# A nanobody against UPF0301 protein A1C_00165

The target was UPF0301 protein A1C_00165 from Rickettsia akari.

Target sequence: MGDKIFHNLSSKTLVATPHVITKGIYHKSLIYMLSHTEEGAIGLIFNRLVNHIDLKSFFKIKNDDITTPVMVPIYLGGPVEHEKGFFLHSSDYNKNLLLDFQNDLAVSSNLEISEDIAFGKGPKNSLFIVGYTAWKPGQLEEELERNLWLVMDCNKEFIFADNPEDKWHSALKHLGIDEIYFSAQIGNA

Starting nanobody, numbered sequentially along the chain: QVQLQESGGGLVQAGGSLRLSCAASGRTFSLYLMGWFRQAPGKEREFVAAITRDGGSTKYVDSVKGRFTISRDNSKNTVYLEMNSLKPEDTAVYYCGAVRSPGVLVLGQELYKYWGQGTQVTVSS

Folding the sequences together gives this model.
């Protein structure tokens, strides 16, 4: 229990380095940090698209006047509680928020936002993410010391850009890192 | 390991004012984000206001903006809700809640770990 200042990473983005296991959910991942305390951390991978779903069917939204599916991409946020869904969204929508990051981003996880999105009354931008990534006390700090993650700030334009396959590379460009040198230096041929 | 106790509720006429207090036990109070919630009869508990651990940021539900003020005094382990221009629709049991500060404002009641027993506020017309 030293006198070190705890550097809270909530609202920051983690960028996976080649020290992360090359096969698996975290390979070339970007994680938006929801919570970071001495008791652990929680984040959402936001660049791992896994399916498209009809939002009305998925949430069992009942409206006999509208039969057209509302197809939205679904992202895998991590391996924990993958049945739990979250909307990471722009804060122009402010009904019953779960978290407010005060940087034009918020998180919601209720039926009301899913109905509002389905009927065109939702936030201007959103990602639907299921599951989350969790760290035990001290685990994230240890992983940072081992260079598993880089840390960056992302704005909503970066987060909501409709190109999940390219986001990891875009993060490296944002950080000024040449991907070719990065991979060769850390031992990924 | 935080115990919370609300006080300051009561009966007041519409347009009146009340100040709620929430006293916390424990020397780690300054690590906690604090919130006020309310529950009217037959309704779900709803978010009213939240304040960061250092008091630097606050958030309010739209229906109370400009009328209610959340504040805290970490030297007294107390969070306050100053309620002005009270309306009959403000009638509810008011609860304070605490959660270890995650570095963002927490509005979702399900994320709060510790709760007080509540204090009744009744606003007569």
């Amino acid at each position: 229990m030293g006198d070190k200042i705890f550097h809270n990473l909530s609202s920051k983005t983690l960028v996976a380095t080649p020290h992360v296991i090359t096969k698996g959910i975290y390979h070339k991942s970007l994680i938006y940090m929801l919570s970071h305390t001495e008791e652990g951390a929680i984040g959402l991978i936001f660049n791992r698209l896994v399916n498209h779903i009809d939002l009305k069917s998925f949430f069992k939204i009942k409206n006999d006047d509208i039969t057209t599916p509302v197809m939205v991409p679904i992202y895998l946020g991590g391996p924990v509680e993958h049945e739990k869904g979250f909307f990471l969204h722009s804060s122009d929508y402010n009904k019953n928020l779960l978290l407010d990051f005060q940087n034009d981003l918020a998180v919601s996880s209720n039926l009301e936002i899913s109905e509002d999105i389905a009927f065109g009354k939702g936030p201007k931008n959103s990602l639907f993410i299921v599951g989350y990534t969790a760290w035990k006390p001290g685990q994230l700090e240890e992983e940072l010391e081992r260079n598993l993650w880089l840390v960056m700030d992302c704005n909503k334009e970066f987060i909501f850009a409709d190109n999940p396959e390219d986001k990891w590379h875009s993060a490296l460009k944002h950080l000024g890192i040449d991907e070719i040198y990065f991979s060769a230096q850390i031992g990924n041929a | 390991q935080v115990q919370l106790q609300e006080s300051g509720g009561g009966l007041v006429q519409a347009g009146g004012s009340l100040r709620l207090s929430c006293a916390a036990s424990g020397r780690t109070f300054s690590l906690y984000l604090m919130g006020w919630f309310r529950q009217a009869p037959g309704k779900e508990r709803e978010f009213v206001a939240a304040i960061t651990r250092d008091g630097g940021s606050t958030k309010y539900v739209d229906s109370v903006k400009g009328r209610f003020t959340i504040s805290r005094d970490n030297s007294k382990n107390t969070v306050y809700l100053e309620m002005n221009s009270l309306k009959p629709e403000d009638t509810a049991v008011y609860y304070c809640g605490a959660v270890r500060s995650p570095g963002v404002l927490v509005l979702g009641q399900e994320l709060y770990k510790y709760w007080g027993q509540g204090t009744q506020v009744t606003v007569s017309s």

All structures and effects described here were computed by comparing predicted complexes, and none was measured.

## The margins of the interface in CDR2 and CDR3

The first mutation was Thr58Val, in the binder's CDR2, where the threonine only grazed the target's Gln102. The variant's predicted grip on the target neither tightened nor loosened, so the starting sequence remained the working design. Valine made the same glancing contact. It has nearly the shape of threonine, and the missing hydroxyl had apparently contributed little.

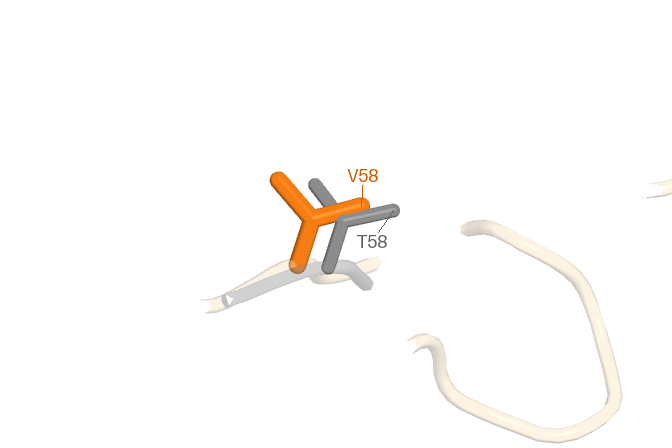
Thr58Val, with the old side chain in gray and the new one in orange; target residues, blue in the close-ups, are too distant to be drawn here. In every panel, a dashed line is a polar contact in that particular model; the text goes by what most predictions agree on, which may be fewer bonds.

Ser101Asp put a negative charge in CDR3, where the serine brushed the target's Thr37. Its effect on predicted binding was neutral, and it was not kept. Aspartate stayed just as loosely in touch with Thr37. Nearby contacts shuffled: the binder's Ser57 gained a hydrogen bond to the target's Gln102, the backbone bond to the target's Ser10 passed from Pro102 to Gly103, and the binder's Leu111 slipped off the target's Leu99.

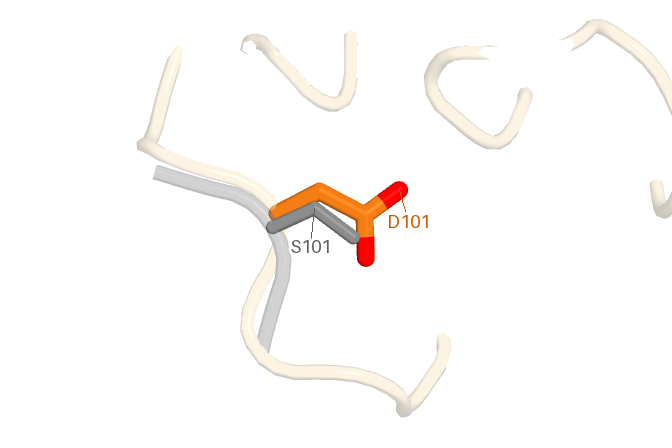
Ser101Asp, with no target residue near enough to be drawn.

## CDR3 along the target's Leu98–Asp100 strand

Val106Gln changed a CDR3 residue that rested against the target's Leu99. It greatly weakened predicted binding and was dropped. The variant could not be placed on the target with confidence, so there were no reliable new contacts to read. Probably a longer, polar side chain was a poor substitute for a compact hydrophobic one against a leucine.

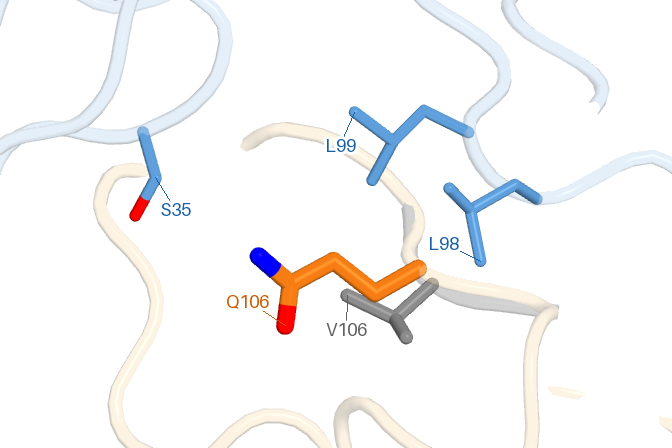
Val106Gln, with the target's Ser35, Leu98 and Leu99.

Leu111Ser, further along the loop, replaced a side chain that lay across the target's Leu98 and Leu99. With this mutation, predicted binding went down sharply, and serine was not adopted. No dependable arrangement of the complex emerged. Serine is small and polar, and presumably could not cover the greasy surface that the leucine had shielded from water.

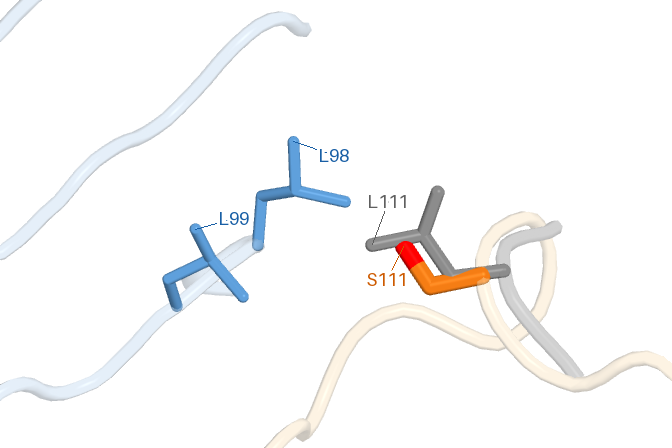
Leu111Ser, with the target's Leu98 and Leu99.

Gly108Ala added a methyl group where the binder's backbone was hydrogen-bonded to the backbone of the target's Leu98. Predicted affinity stood far below that of the working design, which kept its glycine. The variant's position on the target was uncertain. Alanine can form the same backbone bond in principle, so I suspect that either the methyl had no room or the loop needed backbone angles that only glycine adopts easily.

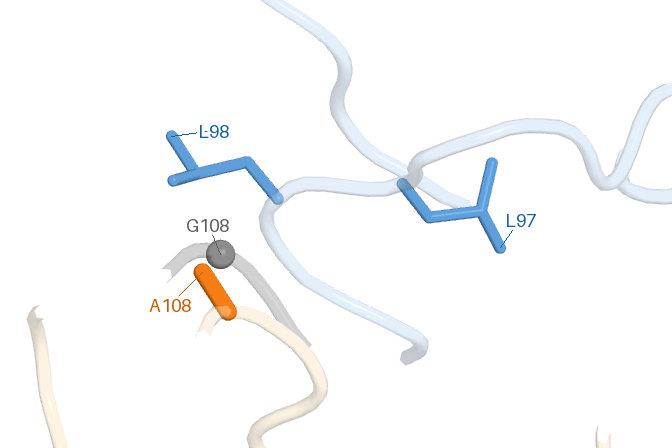
Gly108Ala, with the target's Leu97 and Leu98.

Leu105Met altered a residue that paired its backbone with that of the target's Asp100 and leaned its side chain on the target's Gln102. The result was predicted to be a tighter binder, and it became the working design. Methionine preserved the backbone hydrogen bond but now packed against Asp100 itself in place of Gln102. Its flexible, unbranched chain may have settled more comfortably along the strand, reinforcing the spot where the backbones met.

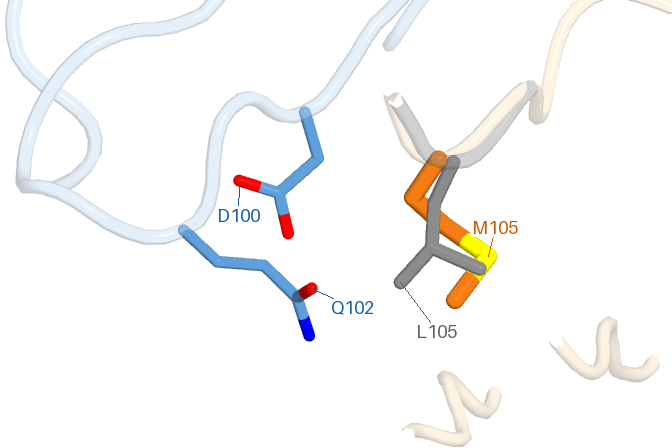
Leu105Met, with the target's Asp100 and Gln102.

Leu107Asp was made with Met105 in place. The binder's Leu107 sat against the target's Leu97 and shared a backbone hydrogen bond with its Leu98. The modelled grip loosened drastically, and the variant was set aside. It had no well-defined bound position. A carboxylate is costly to bury beside a leucine, and the target's nearby Asp100 may have repelled it as well.

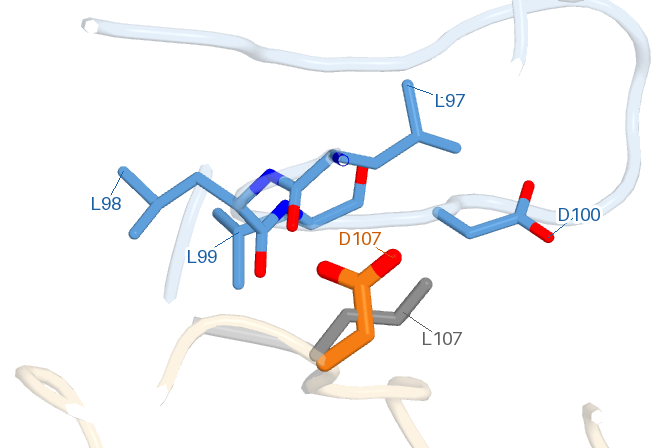
Leu107Asp laid onto the earlier design's pose, with the target's Leu97, Leu98, Leu99 and Asp100.

Leu107Val shortened the same side chain, the one resting on the target's Leu97. The computed effect on binding was neutral, so leucine stayed. Valine retained both that packing and the backbone bond to Leu98, while in CDR2 the backbone of Thr58 gained a hydrogen bond to the target's Gln102 and Lys59 came to rest on its Asp100. A smaller aliphatic group seemed sufficient here.

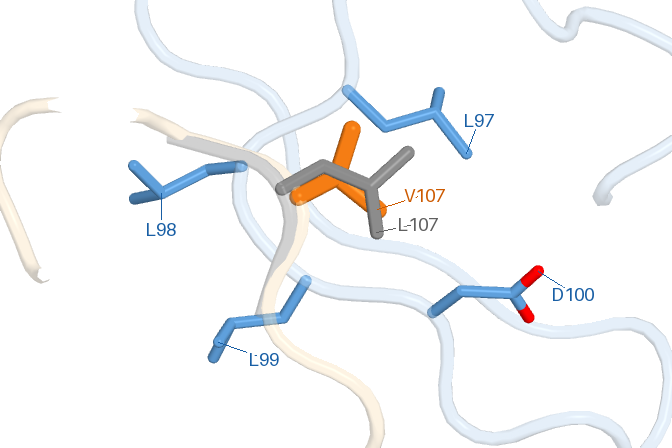
Leu107Val, with the target's Leu97, Leu98, Leu99 and Asp100.

Leu107Phe exchanged that leucine, and its contact with the target's Leu97, for an aromatic ring. This weakened predicted binding severely and was not carried forward. The complex could no longer be modelled reliably. Since phenylalanine is also hydrophobic, the likely trouble was shape: a broad, rigid ring may not fit while the backbone stays paired with the target's Leu98.

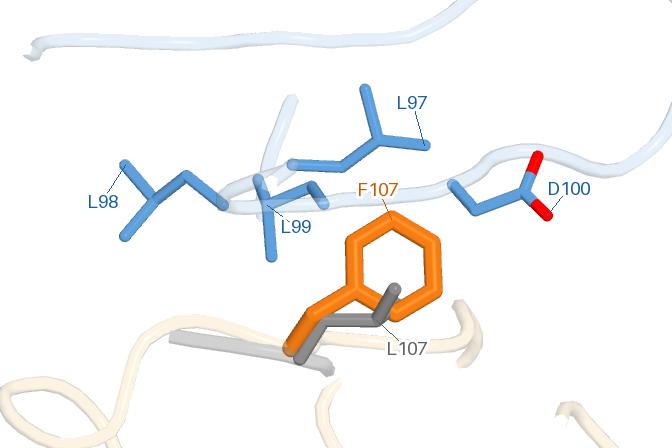
Leu107Phe laid onto the earlier design's pose, with the target's Leu97, Leu98, Leu99 and Asp100.

## CDR3 near the target's Asn8, Ser10 and acidic loop

Gly103Arg introduced a long, charged side chain where the binder's glycine lightly touched the target's Asn8 and Ser10. Predicted binding fell steeply, and the glycine was retained. Arginine only skimmed Asn8 and found no salt bridge. The binder's Arg100 gained packing against the target's Glu39, while framework residue Asp62 lost a hydrogen bond to the target's Asn94. These shifts hardly explained so large a drop, though the loop may have relied on glycine's flexibility.

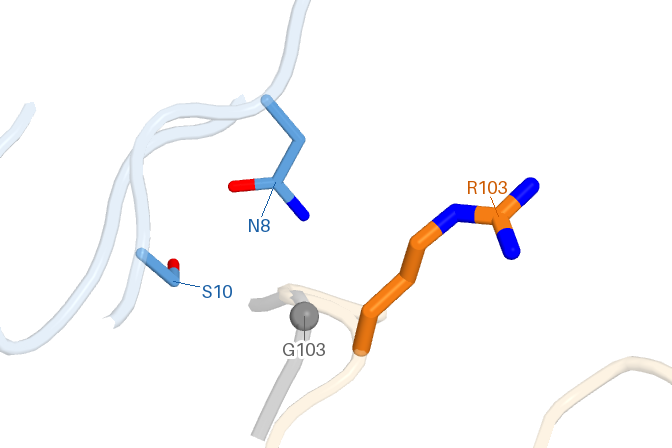
Gly103Arg, with the target's Asn8 and Ser10.

Arg100Phe replaced the CDR3 arginine that formed salt bridges with the target's Glu38 and Glu39. Computed affinity stood far below that of the working design, and arginine stayed. The ring packed on the target's Thr37, and the binder's Lys113 took up a salt bridge with Glu39. However, the binder's Pro102 lost its backbone bond to Asn8 and its packing on Ser35, and the Asp62 bond to the target's Asn94 also went. The arginine probably both matched the acidic loop and held the neighboring stretch of CDR3 in place.

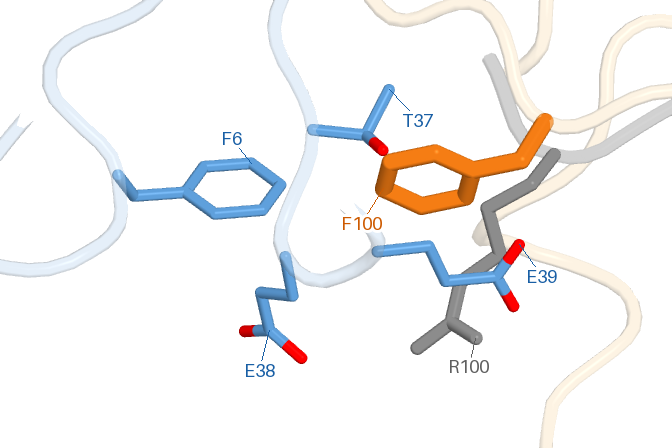
Arg100Phe, with the target's Phe6, Thr37, Glu38 and Glu39.

## CDR3 beside the target's Leu97 and Thr37

Leu107Ile moved the branch point of the side chain lying on the target's Leu97. The variant was predicted to bind about as tightly as the working design and did not replace it. Isoleucine kept the backbone bond and spread its packing over the target's Leu97, Leu98 and Asp100. Touching more of the target brought no evident benefit, suggesting that any modest aliphatic side chain already did what this site required.

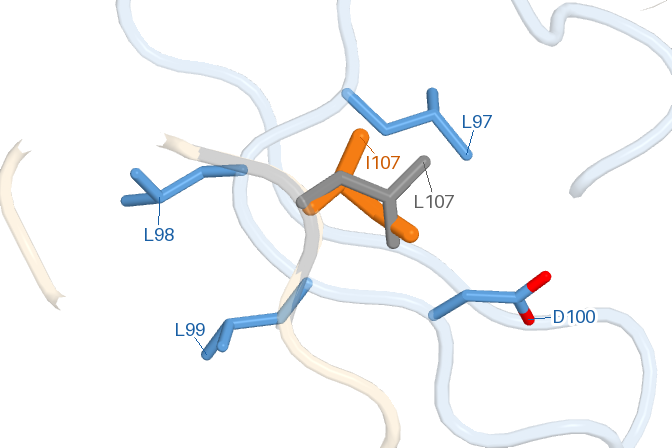
Leu107Ile, with the target's Leu97, Leu98, Leu99 and Asp100.

Ser101Val returned to the binder serine that just reached the target's Thr37. The predicted grip loosened greatly, and valine was discarded. No trustworthy bound structure was obtained, which the serine's slight contact did not explain. Unlike serine and aspartate, valine branches at its beta carbon, and it may have crowded the backbone between the binder's Arg100 and Pro102.

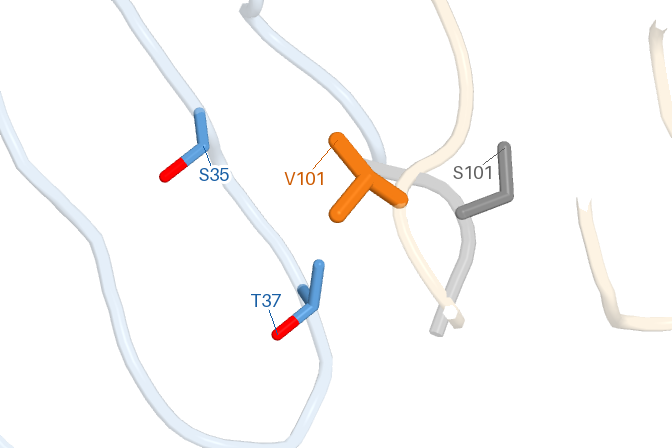
Ser101Val, with the target's Ser35 and Thr37.

Leu107Tyr placed a phenol where the binder's leucine met the target's Leu97 and paired its backbone with Leu98. The effect on predicted binding was strongly detrimental, so the working design was unchanged. As with phenylalanine, the variant had no convincing position on the target. The hydroxyl offered no rescue, which fitted the idea that the site was too cramped for a ring.

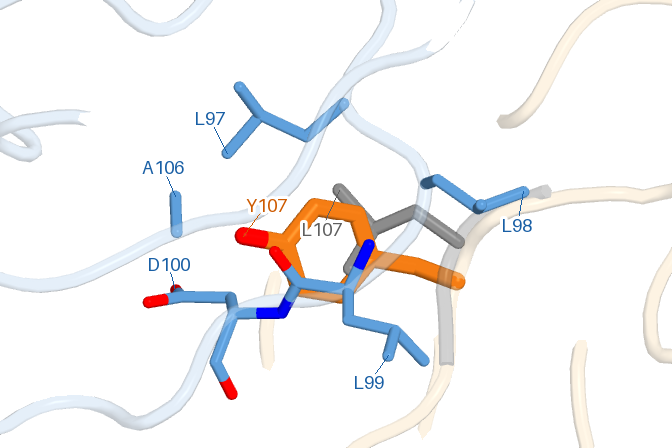
Leu107Tyr laid onto the earlier design's pose, with the target's Leu97, Leu98, Leu99, Asp100 and Ala106.

Ser101Tyr put the same ring in place of the serine at the edge of the target's Thr37. It strengthened predicted binding and was carried into the working design. Tyrosine made only light contact with the target's Thr37 and Asn8, too little to account for the gain. It may have steadied the loop instead. Like the tolerated aspartate, it has no beta branch, so shape near the backbone may have mattered more than overall size.

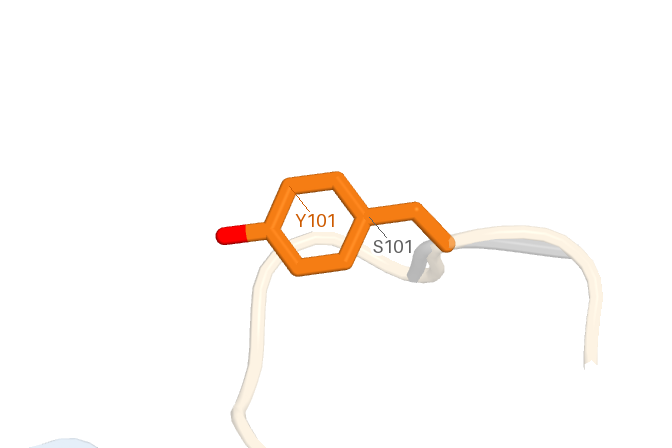
Ser101Tyr, with no target residue near enough to be drawn.

## The whole interface

The best design combined Ser101Tyr with Leu105Met. Its interface was modelled with confidence, and its predicted binding was far better than that of the starting nanobody.

Final sequence: QVQLQESGGGLVQAGGSLRLSCAASGRTFSLYLMGWFRQAPGKEREFVAAITRDGGSTKYVDSVKGRFTISRDNSKNTVYLEMNSLKPEDTAVYYCGAVRYPGVMVLGQELYKYWGQGTQVTVSS

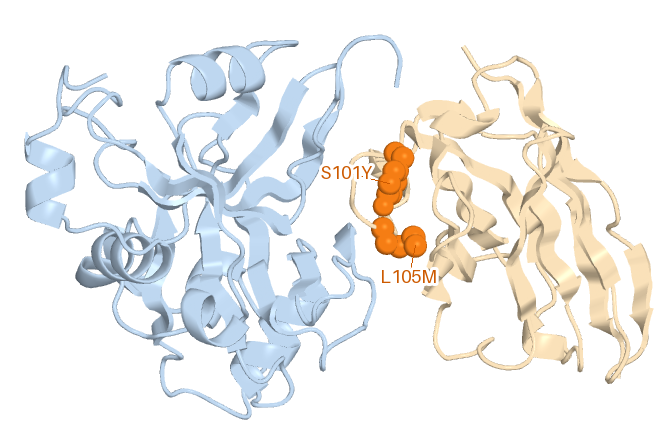
The final complex, with the target in pale blue, the binder in pale orange and the side chains that differ from the start as orange spheres.

The predictions favored a CDR3 whose backbone paired with the target's strand, through Met105 to Asp100 and through Leu107 and Gly108 to Leu98. Around that pairing they favored hydrophobic side chains at binder positions 106 and 111, methionine over leucine at 105, and leucine, valine or isoleucine at 107. They also favored arginine at 100, facing the target's Glu38 and Glu39, with tyrosine at 101 and glycine at 103 and 108.

Other contacts were never tested by mutation. The binder's Pro102 lay against the target's Ser35 and bonded to the backbone of His36, Val104 covered Leu99 and Phe101, Glu110 rested on Leu98, and Lys59 formed a salt bridge with Asp100.

The changes to avoid, by these predictions, were polar replacements at binder positions 106 and 111, an acid or aromatic ring at 107, valine at 101, arginine at 103, even a methyl group at 108, and loss of the positive charge at 100.